The target is an archaeal HTH arsR-type domain-containing protein.

Target sequence: MVQSIDELVKIGEALGNPVRVKILKMLCEKEWYVYELAKELGISRQLLYLHLKKLEKAGLVESELRLEPGDPRAKKYYKAKKFKIVITNETLKNLKEV

Starting minibinder sequence: GDYDLASIDVASLSYEQRKQFAEYLRMDYANEGGRLDDRDRIIARALVKVARANGDEFADDVERLL

Structure prediction before any mutation:
């Protein structure tokens, strides 16, 4: 449940970019290794990290480090968190100030 | 490691990548009430410098966000 104006604004900022909405959709479908996600989106890993940080700050995604068989380097995977966002006249009336 | 590195190297970006960063900055500026957060401001400053050095048409547009 969104409880404050600040929380709602962070969610709005996270979802206010069509690339971030596409990223979130893809992360809802499966977990992604960051390198492969950037490749699929046609953007640099650097730009993808900026998008992912905004989604993380809004509480919509999370990351995990994994070791793959035969590769000593840890790989950063992202996945969508389990969330439900409901915005109605009533939830807005009840938002707490900053 | 393969995770969250400390900095973004704007100078190593191709024209298409710099253009994507410019669009990211412009979009978030509009959506955040006419401002950039601290990280985006650092990126924007670096991007203006590199974009001007390369003659990118969007350099002035990015500077206007600062």
């Amino acid at each position: 449940m969104v409880q404050s104006i600040d929380e709602l604004v962070k969610i709005g900022e996270a979802l206010g970019n069509p690339v971030r909405v596409k990223i979130l959709k893809m992360l809802c479908e499966k977990e992604w290794y960051v390198y492969e996600l950037a490749k699929e989106l046609g953007i640099s890993r650097q730009l993808l990290y900026l998008h992912l940080k905004k989604l993380e700050k809004a509480g919509l995604v999370e990351s995990e480090l994994r070791l793959e068989p035969g590769d000593p380097r840890a790989k950063k995977y992202y996945k969508a968190k389990k969330f439900k966002i409901v915005i109605t006249n009533e939830t807005l009336k009840n938002l707490k100030e900053v | 490691g393969d995770y969250d590195l400390a900095s973004i190297d704007v100078a190593s970006l191709s024209y298409e990548q710099r253009k994507q960063f410019a669009e990211y900055l412009r979009m978030d500026y509009a959506n955040e009430g006419g401002r950039l957060d601290d990280r985006d401001r650092i990126i924007a400053r670096a991007l203006v410098k590199v974009a001007r050095a390369n003659g990118d048409e969007f350099a002035d547009d990015v500077e206007r966000l600062l």

All structures and binding outcomes here are computational predictions, not experimental measurements.

## Trial 1: positions 4, 37, 40

With the binder edited from D to N at position 4, D to L at 37 and D to Y at 40, predicted binding falls below the baseline, here the starting design. Binder D37, in a loop, and D40, on helix 2, both form salt bridges with target K54, whereas D4 only grazes the target. The variant cannot be placed reliably, but removing those two carboxylates is the likely cost.

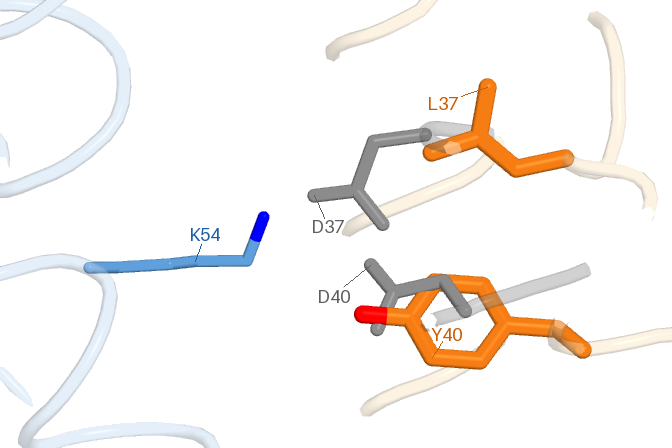
D to Y at position 40 and D to L at 37 beside target K54, with old side chains gray, new ones orange and target residues blue. In every panel, a dashed line is a polar contact in that particular model; some don't hold up in repeat predictions, and the text doesn't count them.

## Trial 2: positions 2, 13, 27

D to W at position 2, L to T at 13 and M to Y at 27 are predicted to make the binder less potent. Binder M27, on helix 1, rests against target N17 and P18, while the two loop residues hardly engage. A rigid ring may fit there less well than methionine, though no dependable pose confirms this.

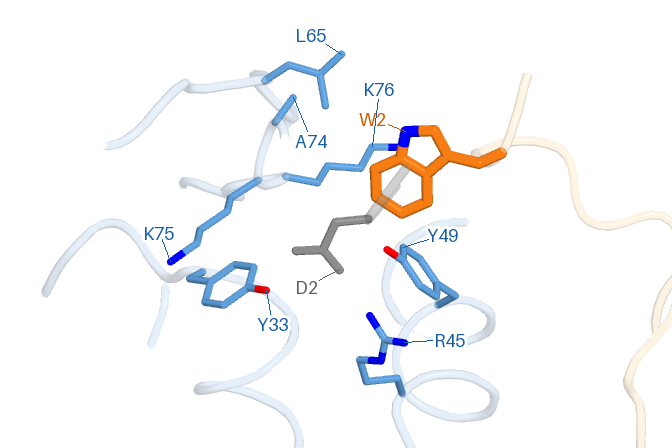
D to W at position 2, overlaid on the baseline pose near target Y49 and K76.

## Trial 3: positions 24, 32

The binder bearing Y to F at position 24 and E to N at 32 is expected to stick about as well as the baseline, which stays. Binder F24 keeps the packing against target L47, L50 and H51 and adds K54, so the hydroxyl seems dispensable here. Binder N32 sheds both an unfavorable approach to target E13 and a salt bridge to K54, effects that may cancel.

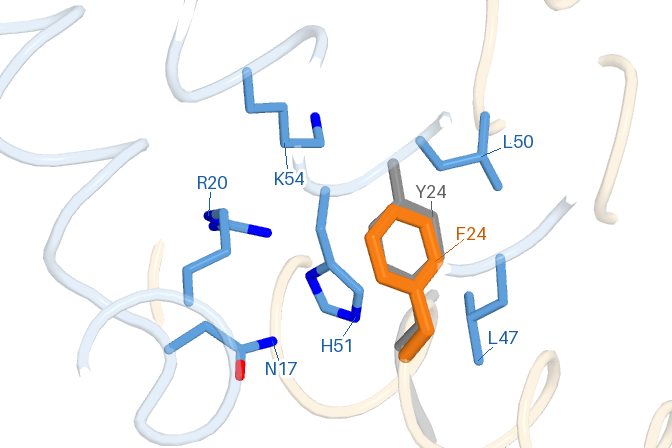
Y to F at position 24 among target L47, L50, H51 and K54.

## Trial 4: positions 9, 20, 21

With D to A at position 9, Q to I at 20 and F to K at 21, computed binding drops sharply. On binder helix 1, F21 covers target Q46, L47 and L50, and Q20 hydrogen-bonds to the target's G42 backbone. No clear pose emerges, but a charge against two leucines is probably costly, and isoleucine's side chain cannot hydrogen-bond.

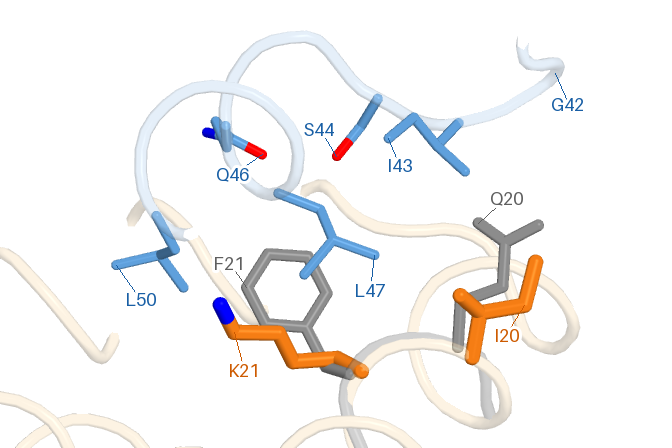
F to K at position 21 and Q to I at 20, overlaid on the baseline pose near target G42, L47 and L50.

## Trial 5: positions 28, 32

Under D to E at position 28 and E to K at 32, predicted affinity rises greatly, and both edits enter the baseline. Both sit on binder helix 1. The longer E28 keeps salt bridges to target R20 and K54, packs against K54 and reaches N17 with a hydrogen bond. Binder K32 gives up the K54 bridge but turns repulsion from target E13 into a salt bridge. Nearby, binder N31 moves its hydrogen bond from the backbone of target G16 to that of E13. Either edit could carry the gain.

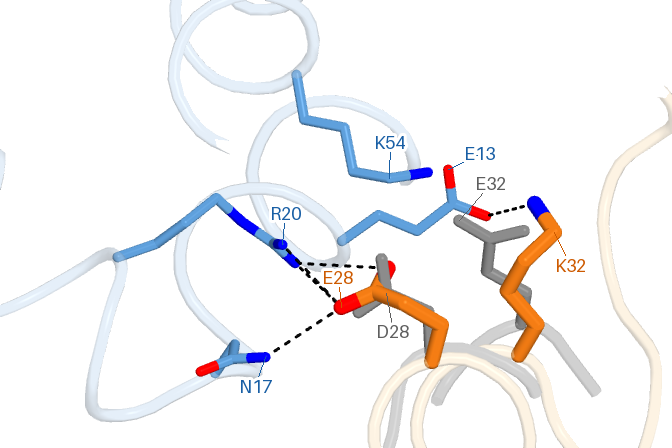
D to E at position 28 and E to K at 32, with target E13, N17, R20 and K54.

## Trial 6: positions 27, 28

When M to T at position 27 and E to Y at 28 are modeled, the complex is strongly destabilized. Its geometry is uncertain, but tyrosine cannot replace the salt bridges to target R20 and K54, and threonine may be too short to reach target P18.

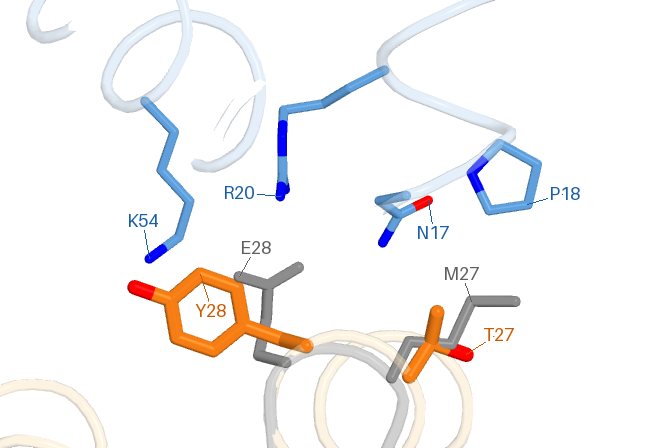
E to Y at position 28 and M to T at 27, overlaid on the baseline pose near target P18, R20 and K54.

## Trial 7: positions 3, 5, 8, 28

In the presence of Y to R at position 3, L to A at 5, I to Y at 8 and E to D at 28, modeled binding appears much diminished. The first three lie in the binder's N-terminal loop, which covers target Q46, Y49 and L50. Without a trustworthy pose, disturbed loop packing and the shorter acid are both plausible causes.

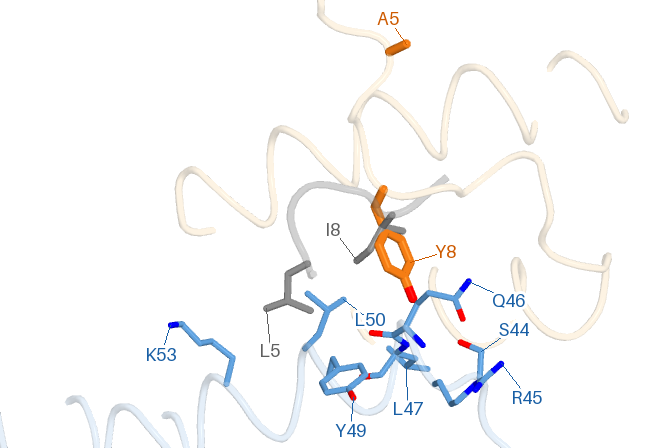
I to Y at position 8 and L to A at 5, overlaid on the baseline pose near target Q46, Y49 and L50.

## Trial 8: positions 5, 32, 39, 43

L to A at position 5, K to E at 32, R to D at 39 and I to V at 43 are predicted to make the binder more potent, and all four carry forward. On binder helix 2, D39 pairs with target K53 where arginine had no lasting partner, and V43 still touches target L50. The new bridge may outweigh binder A5 losing that leucine. Binder E32 again faces the like charge of target E13, but recovers the bridge to K54.

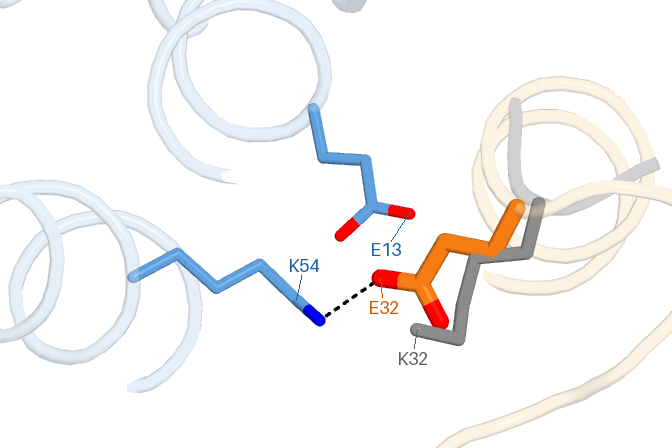
K to E at position 32, with target E13 and K54.

## Trial 9: positions 20, 21, 39

With Q to M at position 20, F to Y at 21 and D to N at 39, computed binding falls steeply. The binder's placement is unresolved. Chemically, the edits remove the hydrogen-bond donor for target G42, bring a hydroxyl toward target L47 and L50, and neutralize the partner of target K53; any could contribute.

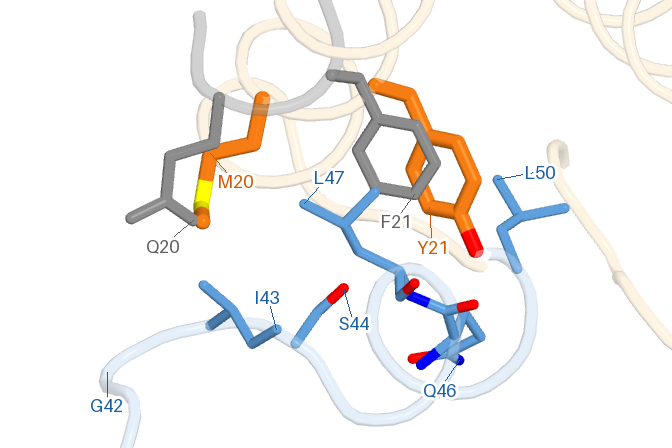
F to Y at position 21 and Q to M at 20 near target G42, L47 and L50.

## Trial 10: positions 31, 40

Under N to L at position 31 and D to N at 40, predicted affinity goes far down. The hydrogen bond to the target's E13 backbone and a salt bridge to target K54 disappear, and neither new residue holds a contact. The binder shifts, and its M27, E28 and E32 lose packing, suggesting that one or both polar links keep helix 1 in register.

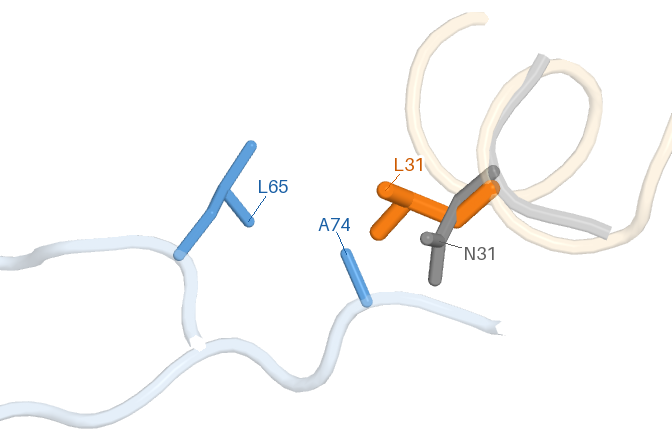
N to L at position 31 near target L65 and A74, with the baseline overlaid on the new pose.

## Trial 11: positions 24, 27, 39

Modeling Y to L at position 24, M to Y at 27 and D to Y at 39 greatly destabilizes the complex. No convincing arrangement is found. Leucine probably cannot span target L47, L50, H51 and K54 as the ring does, and binder Y39 has no charge to offer target K53.

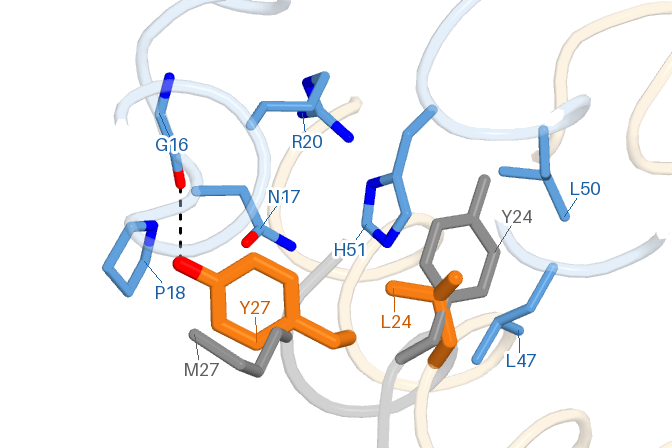
Y to L at position 24 and M to Y at 27 near target P18, L47, L50 and H51.

## Trial 12: positions 21, 27, 28, 31

With F to L at position 21, M to I at 27, E to T at 28 and N to K at 31, modeled binding appears much weaker. Binder helix 1 loosens along its length: L21 only brushes target L47 and L50, I27 leaves target P18, and T28 loses the links to target N17 and R20. New contacts, including a hydrogen bond from binder K31 to the target's G16 backbone, apparently cannot compensate.

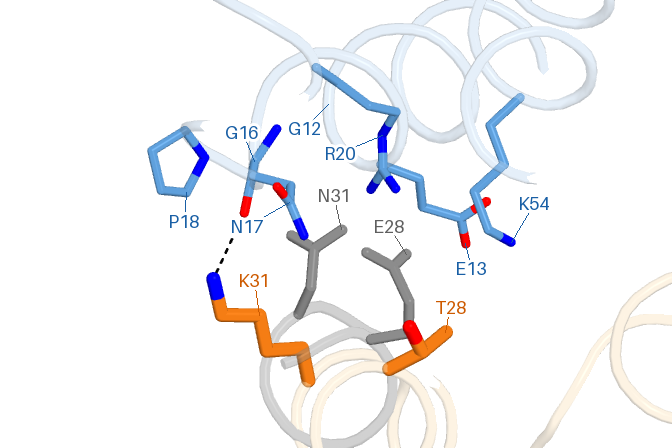
N to K at position 31 and E to T at 28 near target G16, N17, R20 and K54.

## Trial 13: positions 24, 32

Y to E at position 24 and E to Y at 32 are predicted to leave the binder less potent. Binder E24 hydrogen-bonds to target N17 but keeps only L47 of the ring's packing partners. Binder Y32 lies against target E13, and both it and binder E28 now lack a bridge to target K54. The lost packing and charge pairing probably outweigh new loop contacts with target Q46.

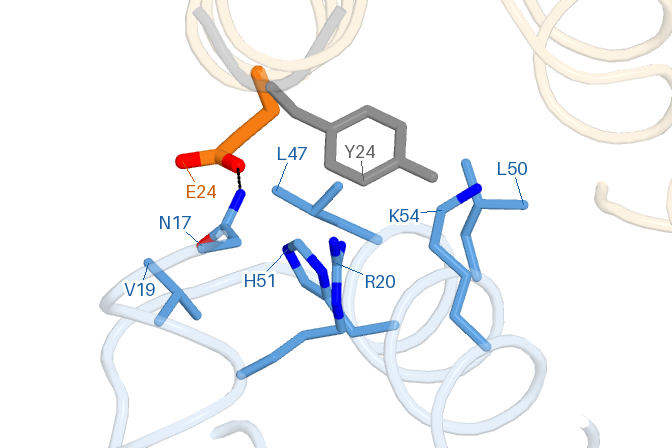
Y to E at position 24 among target N17, L47, L50 and H51.

## Trial 14: positions 20, 32, 61

The binder bearing Q to D at position 20, E to R at 32 and D to E at 61 is expected to stick better, and becomes the baseline. Binder R32 forms a salt bridge with target E13, a plausible source of the gain. Target K54 gains a hydrogen bond from binder Y24 while losing its bridges to binder positions 28 and 32. Binder D20 gives up the hydrogen bond to target G42, so that bond seems expendable. Binder E61, on helix 3, makes no lasting contact.

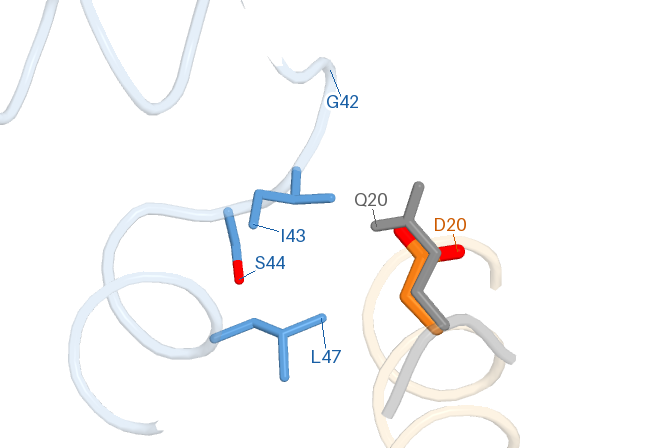
Q to D at position 20 near target G42, I43, S44 and L47.

## Trial 15: positions 2, 24

With D to Y at position 2 and Y to V at 24, computed binding drops heavily. Binder Y2 packs against target K53 instead of Y49. The small binder V24 reaches only target L47, abandoning L50, H51 and K54, and binder I8, M27 and N31 also lose contacts. The missing ring at 24 is the likelier cause.

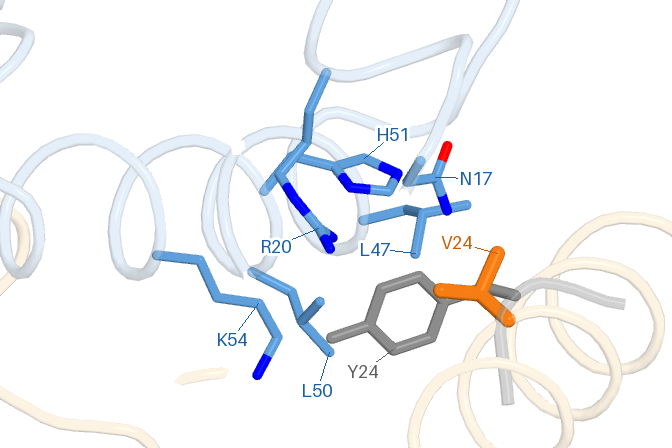
Y to V at position 24 among target L47, L50, H51 and K54.

## Trial 16: positions 2, 43

Under D to W at position 2 and V to Y at 43, predicted affinity plunges. The binder docks differently: its W2 leaves target Y49, and its Y43 meets target Q46 instead of L50. Tyrosine may be too bulky for a site that accepts isoleucine and valine.

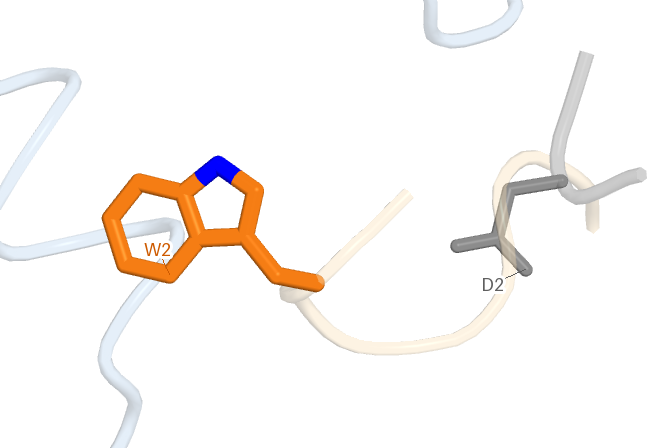
D to W at position 2, with the baseline overlaid on the new pose and no target residue close enough to draw.

## Trial 17: positions 21, 28

When F to Q at position 21 and E to D at 28 are modeled, the complex is severely destabilized. No pose is reliable enough to inspect. Glutamine presumably covers target L47 and L50 poorly, and aspartate may fall short of target N17, as in the starting design.

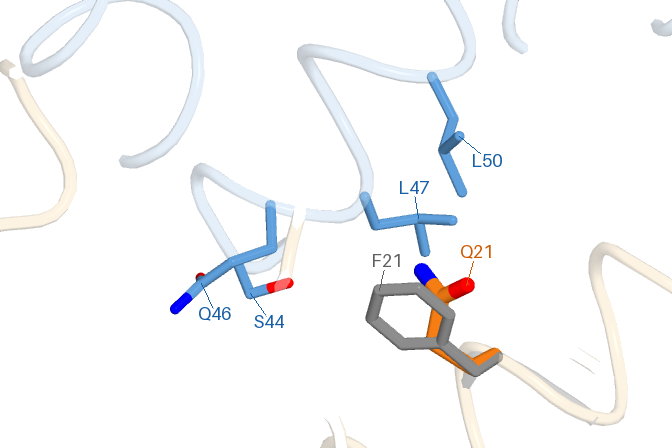
F to Q at position 21, overlaid on the baseline pose near target Q46, L47 and L50.

## Trial 18: positions 3, 21

In the presence of Y to S at position 3 and F to W at 21, modeled binding appears greatly reduced. Binder S3 loses target Y49. Binder W21 keeps phenylalanine's partners, but binder I8 and Q17 release target Q46 and S44, and binder Y24 loses its hydrogen bond. The larger ring may displace its neighbors, though the loop edit could matter as much.

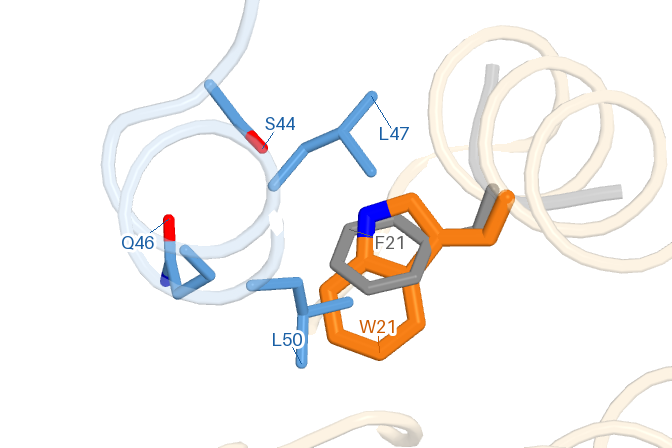
F to W at position 21 with target S44, Q46, L47 and L50.

## Trial 19: positions 32, 35, 39, 40

R to L at position 32, R to A at 35, D to P at 39 and D to E at 40 are predicted to make the binder less potent. Binder E40 still pairs with target K54, and R35 had little contact to lose. The cost probably comes from binder L32 and P39 giving up bridges to target E13 and K53, and from binder V43 leaving target L50.

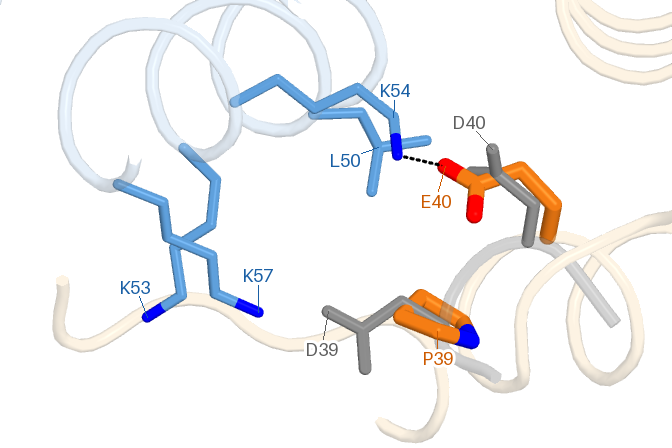
D to E at position 40 and D to P at 39 near target L50, K53, K54 and K57.

## What the target wants

The best design overall comes from trial 14 and is predicted to bind far better than the start. It differs by carrying A5, D20, E28, R32, D39, V43 and E61.

Final sequence: GDYDAASIDVASLSYEQRKDFAEYLRMEYANRGGRLDDDDRIVARALVKVARANGDEFADEVERLL

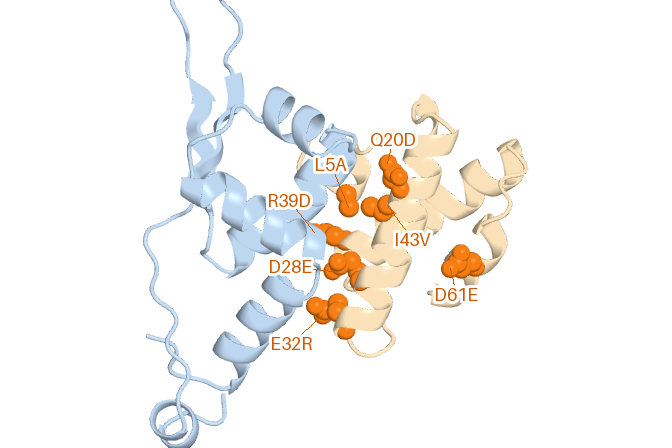
The final complex, with the target pale blue, the binder pale orange and side chains that differ from the start as orange spheres.

The predictions favor an aromatic center on binder helix 1 over target L47 and L50: phenylalanine at 21, and tyrosine or phenylalanine at 24. Binder I8 and a compact aliphatic residue at 43 also cover target L50, while binder Y3 and M27 rest on target Y49 and P18.

Around that center, they favor binder glutamate at 28 for target N17 and R20, asparagine at 31 for the target's E13 backbone, and acids at 37, 39 and 40 for target K53 and K54. Binder position 32 is more forgiving: arginine or lysine complements target E13, though glutamate also appears in an improved variant.

Because the edits all come in groups, these preferences are inferences. Within that limit, the predictions argue against polar or resized replacements at binder position 21, nonaromatic residues at 24, shorter or uncharged ones at 28, bulky rings at 27 or 43, and removing the acids that face the target's lysines.